Shaping a Nanobody Interface on Ribosomal Protein uS17

The target is uS17, a protein of the small ribosomal subunit, here from a bacterium of the Patescibacteria group. The site addressed by the binder, a nanobody of 122 residues, spans several β-strands with exposed hydrophobic side chains and an adjoining, more polar loop. All structures and binding effects described here are predicted by computation, not measured at the bench.

Target sequence: MTTTNSSKRTDVRRSLIGTVTSNAMAKTIVVRVERMVQHPKYGKTYMVSKKYKAHDAEGKARLGDVVEIQETRPLSADKRWRYIKTITENK

Starting nanobody: QVQLQESGGGSVQAGGSLKLSCAASGRIDSIDIMGWFRQAPGQDREFVATISWGGSTDYADSVKGRFTISRDNAKNTGYLQMNSLKPEDTAVYYCAAEVIYYSLGGLKAVYWGQGTQVTVSS

Computed backbone of the complex, before any changes:
Amino acid sequence: MTTTNSSKRTDVRRSLIGTVTSNAMAKTIVVRVERMVQHPKYGKTYMVSKKYKAHDAEGKARLGDVVEIQETRPLSADKRWRYIKTITENK
Amino acid sequence: QVQLQESGGGSVQAGGSLKLSCAASGRIDSIDIMGWFRQAPGQDREFVATISWGGSTDYADSVKGRFTISRDNAKNTGYLQMNSLKPEDTAVYYCAAEVIYYSLGGLKAVYWGQGTQVTVSS
Repeated sequence: MTTTNSSKRTDVRRSLIGTVTSNAMAKTIVVRVERMVQHPKYGKTYMVSKKYKAHDAEGKARLGDVVEIQETRPLSADKRWRYIKTITENK
Repeated sequence: QVQLQESGGGSVQAGGSLKLSCAASGRIDSIDIMGWFRQAPGQDREFVATISWGGSTDYADSVKGRFTISRDNAKNTGYLQMNSLKPEDTAVYYCAAEVIYYSLGGLKAVYWGQGTQVTVSS
């Protein structure tokens, strides 16, 4: 749901939740973030997906975990996110 | 933890019916949208049906009039009634649910089930 209040998240970086699809690189995870998007006029629904590289300094995220990542200053050309915490562990 | 468990798949002859269930468990305060997607061998996963918390539904054209999605919000369970099944409906059917985390400012996560096989013989 898109919020109508865009003004007040002072100093808050944007966060996303997704599934870890790779943790093979040192201190770096790849997180797949998905959304179900419904067409506002006709109600048609489709899935959109995007992968993000995130910094995991302590190596806490494991493959298949559902994690929160948060915007940070760019750490490399395509690493602009940081691991925050695990929401759901992969069994 | 959140898990989605599909059931109700199996084999049926053309013209038959099956009812799929998807039970979501774990720390779930709210599921916004529940849905079903399917994937046949060698093809991309495709949309089948969704239902919102309020009961608004959407269907792929290929299943409209034959499939009915419903949900029981008290049980965090979704259902897909599949009637008049055709061989082209043969696929692995995946349940998906978009969970809202109010403690995280309303962030959403999509969870998937493991899939259940539906096979329709001619």

Residues are numbered sequentially along each chain, not by an antibody scheme. In the starting model, the binder's third complementarity-determining region (CDR3) lies across the strands, covering target Ile17, Val66 and Ile87. Ile33 of CDR1 meets target Met36, framework residues Phe37 and Trp112 rest against target Met47, and CDR2 reaches Lys44 and Thr45 in the target loop. Each candidate is made from the best design so far and compared with it.

The first candidate combines T50D and V110K. Binder Thr50, in CDR2, touches and hydrogen-bonds to target Thr45, while Val110, in CDR3, lies against target Glu34 and Met47. The call on predicted binding is far worse, and the starting design stays. The variant cannot be placed on the target with confidence. Burying new charges at close contacts is a plausible cause, although the two mutations cannot be judged separately.

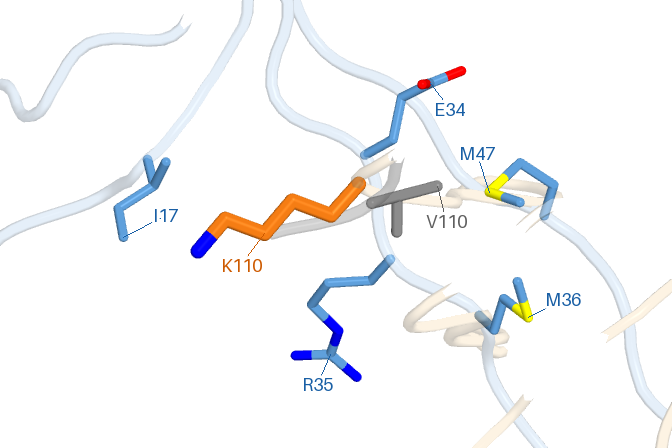
V110K, with the variant laid onto the earlier design's pose, showing the old side chain in gray, the new one in orange, and target Ile17, Glu34, Arg35, Met36 and Met47 in blue. In every panel, a dashed line is a polar contact in that particular model; a bond that most other predictions lack is treated as absent in the text.

The next candidate pairs S52N in CDR2 with V99I in CDR3, where neither original residue has a steady contact with the target. The pair is predicted to benefit binding, and both mutations are carried forward. Neither new side chain finds a steady partner, and binder Trp112 loses its packing against target Glu34, so the contacts do not explain the gain.

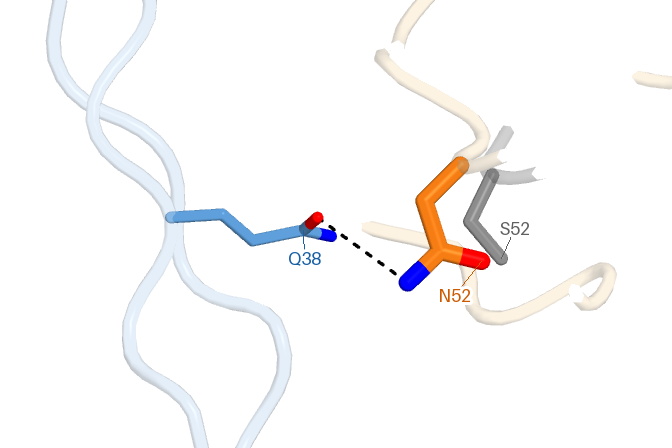
S52N, shown with target Gln38.

G106N adds a side chain to a CDR3 glycine that makes no consistent contact with the target. It renders the binder neither more nor less potent in the prediction and is not kept. The asparagine also lacks a partner, which probably accounts for the indifference.

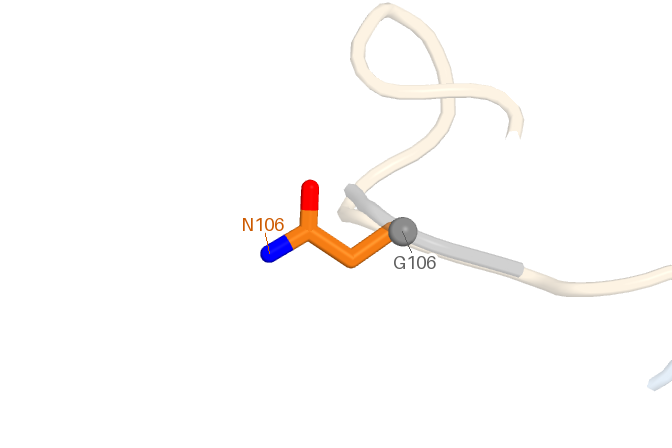
G106N, with no target residue near enough to be drawn.

Y101F removes the hydroxyl from a CDR3 tyrosine that rests on target Ile17 and Ile87. In predicted binding, the variant is improved, and it becomes the best design so far. Phe101 covers the same isoleucines. A purely nonpolar ring probably suits them better, since their side chains offer a hydroxyl no hydrogen bond.

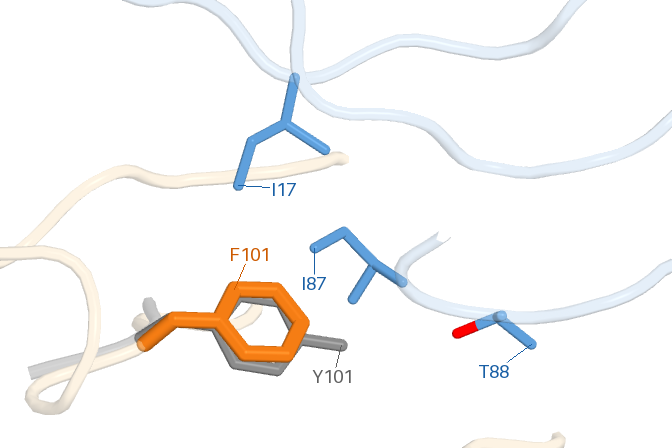
Y101F beside target Ile17, Ile87 and Thr88.

V110S changes the CDR3 valine, which now lies against target Glu34 and Arg35. The resulting nanobody is predicted to bind far more loosely than the best design so far and is discarded. No reliable pose emerges. The valine presumably covers the nonpolar stems of these charged residues, which a small, polar serine would do poorly.

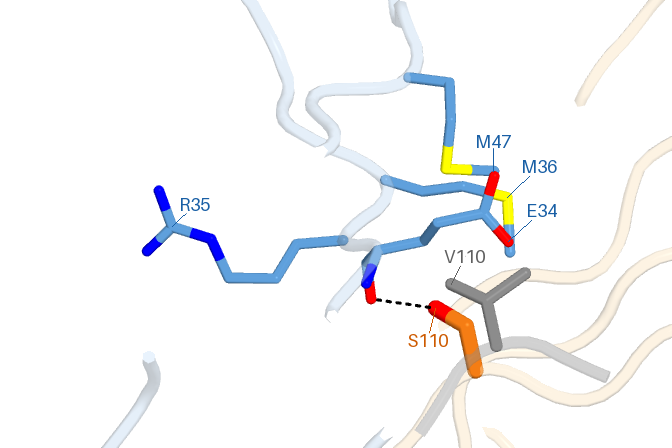
V110S with target Glu34, Arg35, Met36 and Met47.

F101M exchanges the binder's ring on target Ile17 and Ile87 for a flexible hydrophobic chain. The computed verdict is worse binding, so Phe101 stays. Methionine only grazes the isoleucines, suggesting that this patch needs the breadth and rigidity of a ring as well as its hydrophobicity.

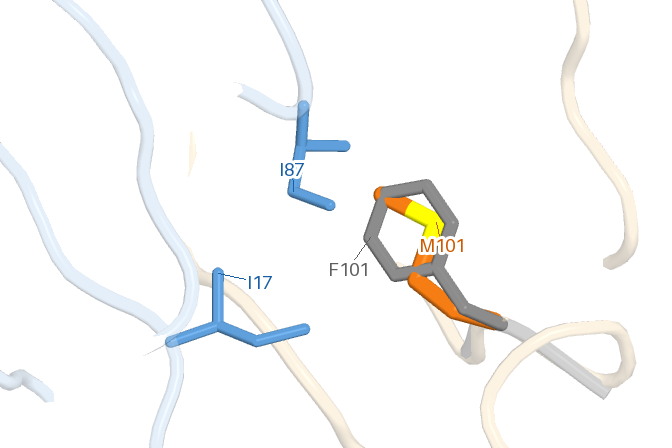
F101M beside target Ile17 and Ile87.

E98D shortens a CDR3 glutamate that lightly brushes target Glu34, Arg35 and Met36. The mutation is expected to be neutral for binding, and Glu98 is retained. Aspartate remains in marginal contact with target Arg35 and Met36. With the charge preserved and little contact at stake, there is apparently not much to lose in this design.

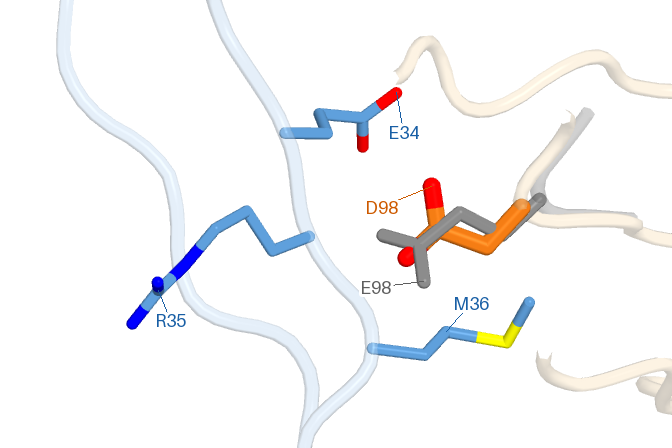
E98D near target Glu34, Arg35 and Met36.

L107A trims a CDR3 leucine that sits against target Ser15 and Ile17. It renders the binder less potent in the model and is dropped. Alanine still meets Ile17 but no longer reaches Ser15. Although binder Leu104 now settles against target Ile17, that seems insufficient to replace the lost nonpolar bulk.

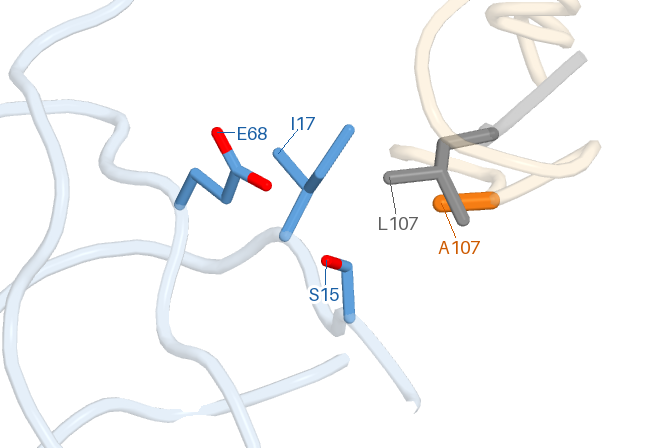
L107A with target Ser15, Ile17 and Glu68.

Y59I replaces a CDR2 tyrosine that only skims target Lys44. Predicted binding is essentially unchanged, and the mutation is not adopted. Isoleucine has no steady contact with the target, so the glancing contact of the tyrosine probably contributes little.

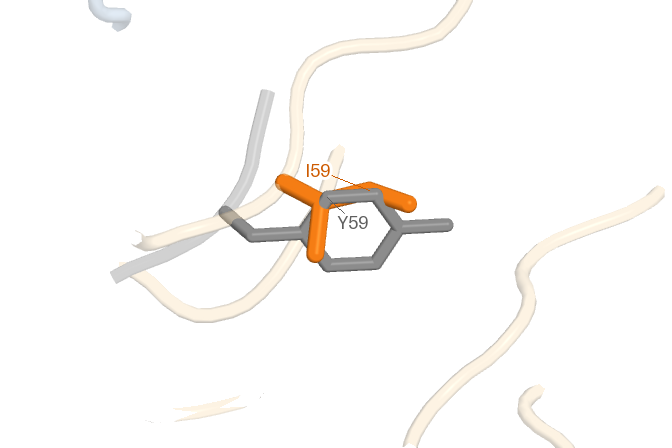
Y59I, with no target residue within drawing distance.

L104V shortens a CDR3 leucine in light contact with target Ile17, Glu68, Lys85 and Ile87. The result is a looser predicted binder than the best design so far, and Leu104 stays. Valine falls short of target Ile87, and binder Phe101 loses its packing against target Ile17. The leucine may therefore matter partly by holding the nearby ring in place.

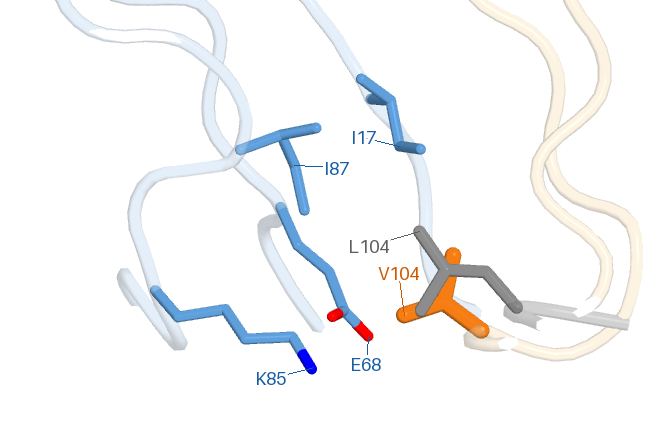
L104V among target Ile17, Glu68, Lys85 and Ile87.

S56A removes the hydroxyl from a CDR2 serine that just reaches target Gln38. The call is no real difference in predicted binding, and the serine remains. Alanine makes no consistent target contact, which suggests that little depends on this side chain in the present arrangement.

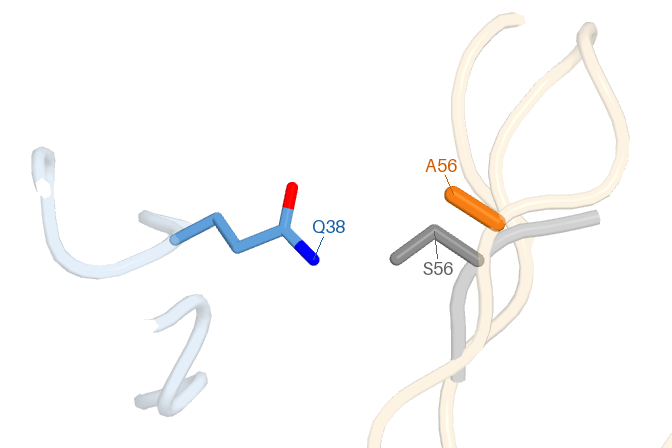
S56A near target Gln38.

T50N puts an amide in place of the CDR2 threonine that touches and hydrogen-bonds to target Thr45. The mutation is predicted to be beneficial for binding, and the candidate becomes the best design so far. Asn50 hydrogen-bonds to the backbone of target Val37, and both bonds to and lies against target Gln38.

Its neighbors change partners too. Binder Asn52 now packs against target Gln38, and the backbone of binder Ser56 hydrogen-bonds to the same glutamine. Binder Phe47 moves from target Thr45 to Tyr46, while binder Asp58 gives up its bonds to Thr45. The likely explanation is that asparagine, reaching farther than threonine with separate donor and acceptor groups, supports a different fit between CDR2 and the target loop.

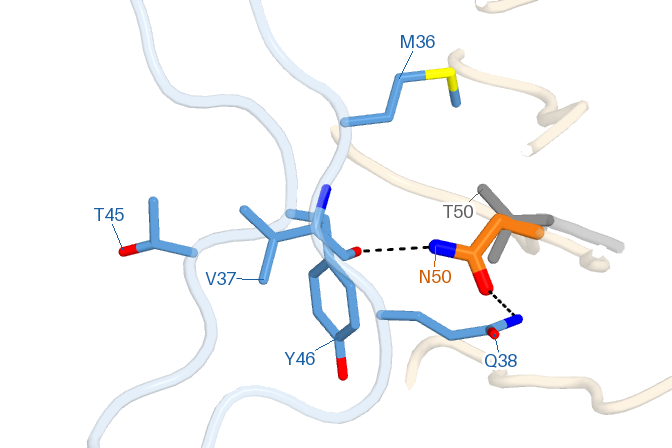
T50N with target Met36, Val37, Gln38, Thr45 and Tyr46.

E98L alters the CDR3 glutamate, which in this design lies against target Met36 and hydrogen-bonds to its backbone. It renders the binder far less potent in the prediction and is rejected. Leucine hardly contacts Met36, and its side chain cannot form the bond. Binder Asn50 trades target Val37 for Thr45, and binder Phe47 leaves target Tyr46. The glutamate thus appears to anchor the new fit of the loop.

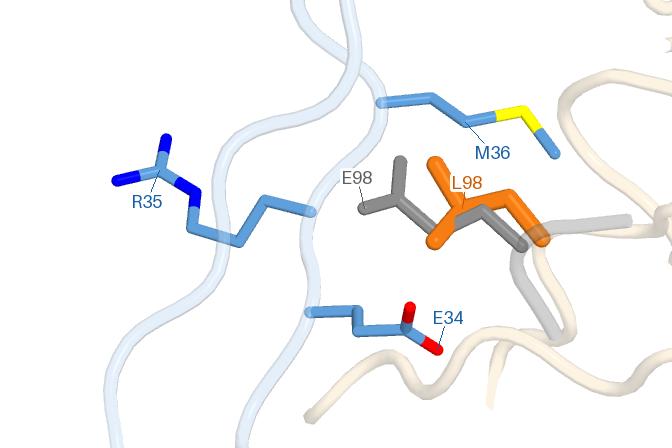
E98L near target Glu34, Arg35 and Met36.

T57V swaps a hydroxyl for a methyl group on a CDR2 threonine at the fringe of target Gln38 and His39. In terms of modelled binding the variant is about unchanged, so Thr57 stays. Valine, similar in shape, keeps the same faint contacts, implying that the hydroxyl does little at the interface.

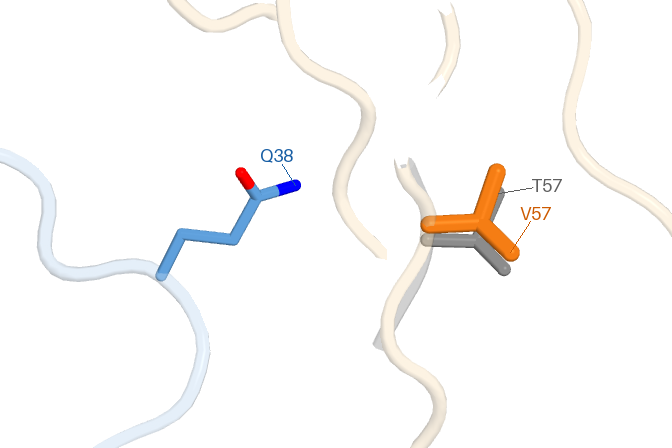
T57V near target Gln38.

G35A adds a methyl group to a CDR1 glycine that scarcely meets target Met36. This nanobody is computed to be a much looser binder than the best design so far and is set aside. Alanine does pack against Met36, and binder Leu107 gains contact with target Glu68. However, binder Asn50 loses its bonds to target Val37 and Gln38, and both it and binder Phe47 return to target Thr45. The methyl probably takes up room that Met36 needs, so that a local contact is gained at the expense of the wider fit.

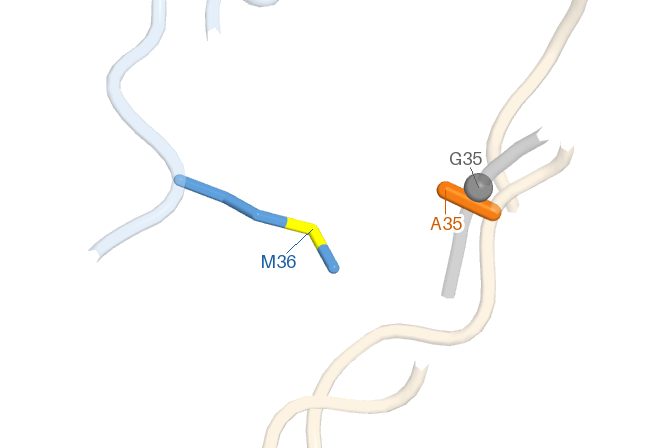
G35A beside target Met36.

S56L replaces the CDR2 serine, which now hydrogen-bonds to target His39 and, through its own backbone, to target Gln38. The call on predicted binding is worse, and Ser56 is kept. Leucine merely brushes Gln38, while binder Asn50 and Phe47 again fall back to target Thr45. Losing the hydroxyl, adding bulk, or both may be responsible. The earlier tolerance of alanine is consistent with this, because the serine has these bonds only after T50N.

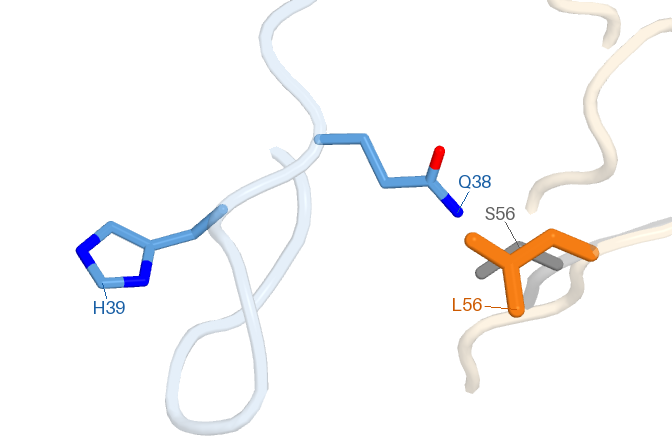
S56L with target Gln38 and His39.

N52R and L107I are made together. Binder Asn52 touches and hydrogen-bonds to target Gln38, and binder Leu107 covers target Ser15 and Ile17. The pair is expected to be highly detrimental to binding, and neither mutation is kept. Ile107 preserves the leucine's contacts, whereas Arg52 only grazes Gln38 and binder Asn50 loses its bonds to target Val37 and Gln38. This points toward the long, charged arginine, but neither mutation is tested alone.

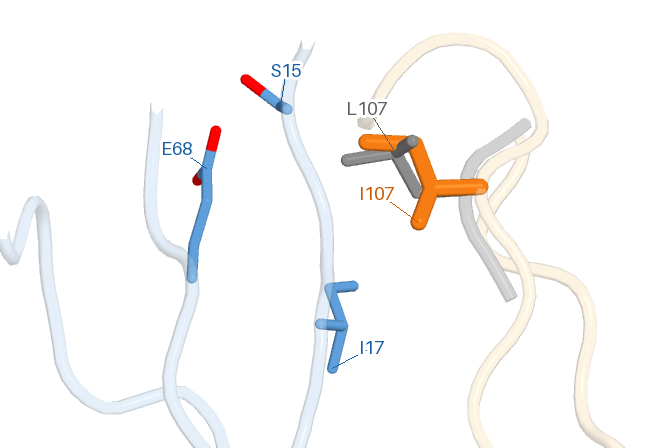
L107I with target Ser15, Ile17 and Glu68.

S56Q places a longer polar side chain at the binder serine that bonds to target Gln38 and His39. It renders the binder less potent in the model and is not carried forward. Glutamine finds no steady contact with the target. Taken with the leucine result, this suggests that polarity is not enough and that the short reach of serine matters.

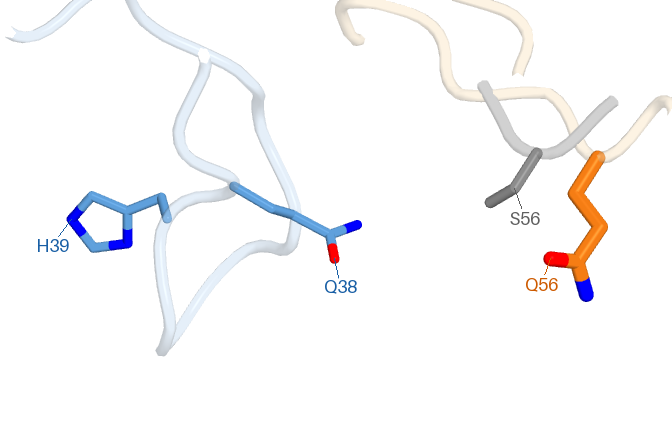
S56Q with target Gln38 and His39.

G35D and N52H change the CDR1 glycine at the edge of target Met36 and the CDR2 asparagine that lies against and bonds to target Gln38. Predicted binding is severely impaired, and the candidate is discarded. It has no dependable pose from which to read contacts. An aspartate would plausibly fit badly where even alanine is disfavored, though the histidine may contribute as well.

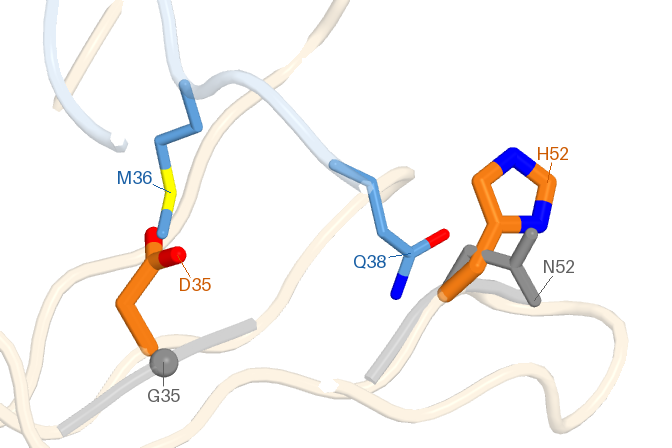
N52H and G35D, with the variant laid onto the earlier design's pose, near target Met36 and Gln38.

The best design overall is the candidate that introduces T50N, which also carries S52N, V99I and Y101F. It is predicted to bind far better than the starting nanobody, and its interface is modelled with confidence.

Final nanobody: QVQLQESGGGSVQAGGSLKLSCAASGRIDSIDIMGWFRQAPGQDREFVANINWGGSTDYADSVKGRFTISRDNAKNTGYLQMNSLKPEDTAVYYCAAEIIFYSLGGLKAVYWGQGTQVTVSS

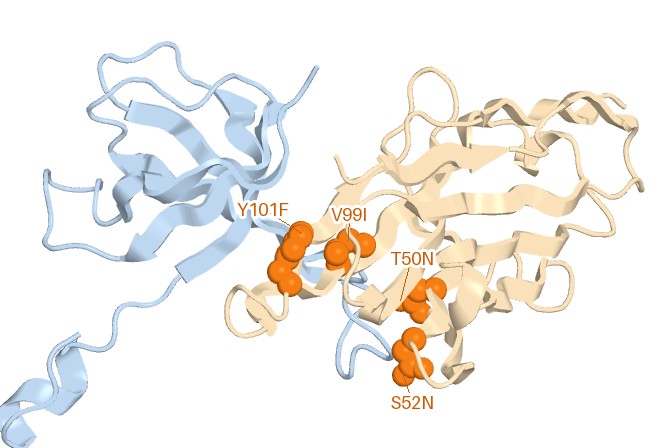
The whole final complex, with the target in pale blue, the binder in pale orange and the side chains changed by T50N, S52N, V99I and Y101F as orange spheres.

On the target's strands, the predictions favor well-fitted nonpolar side chains from CDR3. The patch around target Ile17 and Ile87 prefers phenylalanine to tyrosine or methionine at binder position 101, and leucine to the smaller residues tried at 104 and 107. Binder position 110 favors valine against target Glu34, Arg35 and Met47, with serine strongly disfavored. Other modelled contacts are never tested by mutation, among them binder Tyr111 with target Val66 and Thr88, binder Trp112 with target Glu34 and Met47, and the salt bridge from binder Asp61 to target Lys44.

From target Met36 to His39, the predictions favor hydrogen-bonding groups of suitable length. Binder Glu98 and Asn50 engage the target backbone, while binder Asn50, Asn52, Ser56 and Asp58 form a network around target Gln38 and His39. The gain from Asn50 is seen on its own, whereas that of Asn52 cannot be separated from Ile99. Binder position 35 is best left as glycine, and the substitutions tried at 57, 59 and 106 make little difference. The changes to avoid, according to the predictions, are those that shrink the binder's hydrophobic cover of the strands, crowd target Met36, or put bulkier or nonpolar side chains in place of the hydrogen-bonding residues that hold the loop.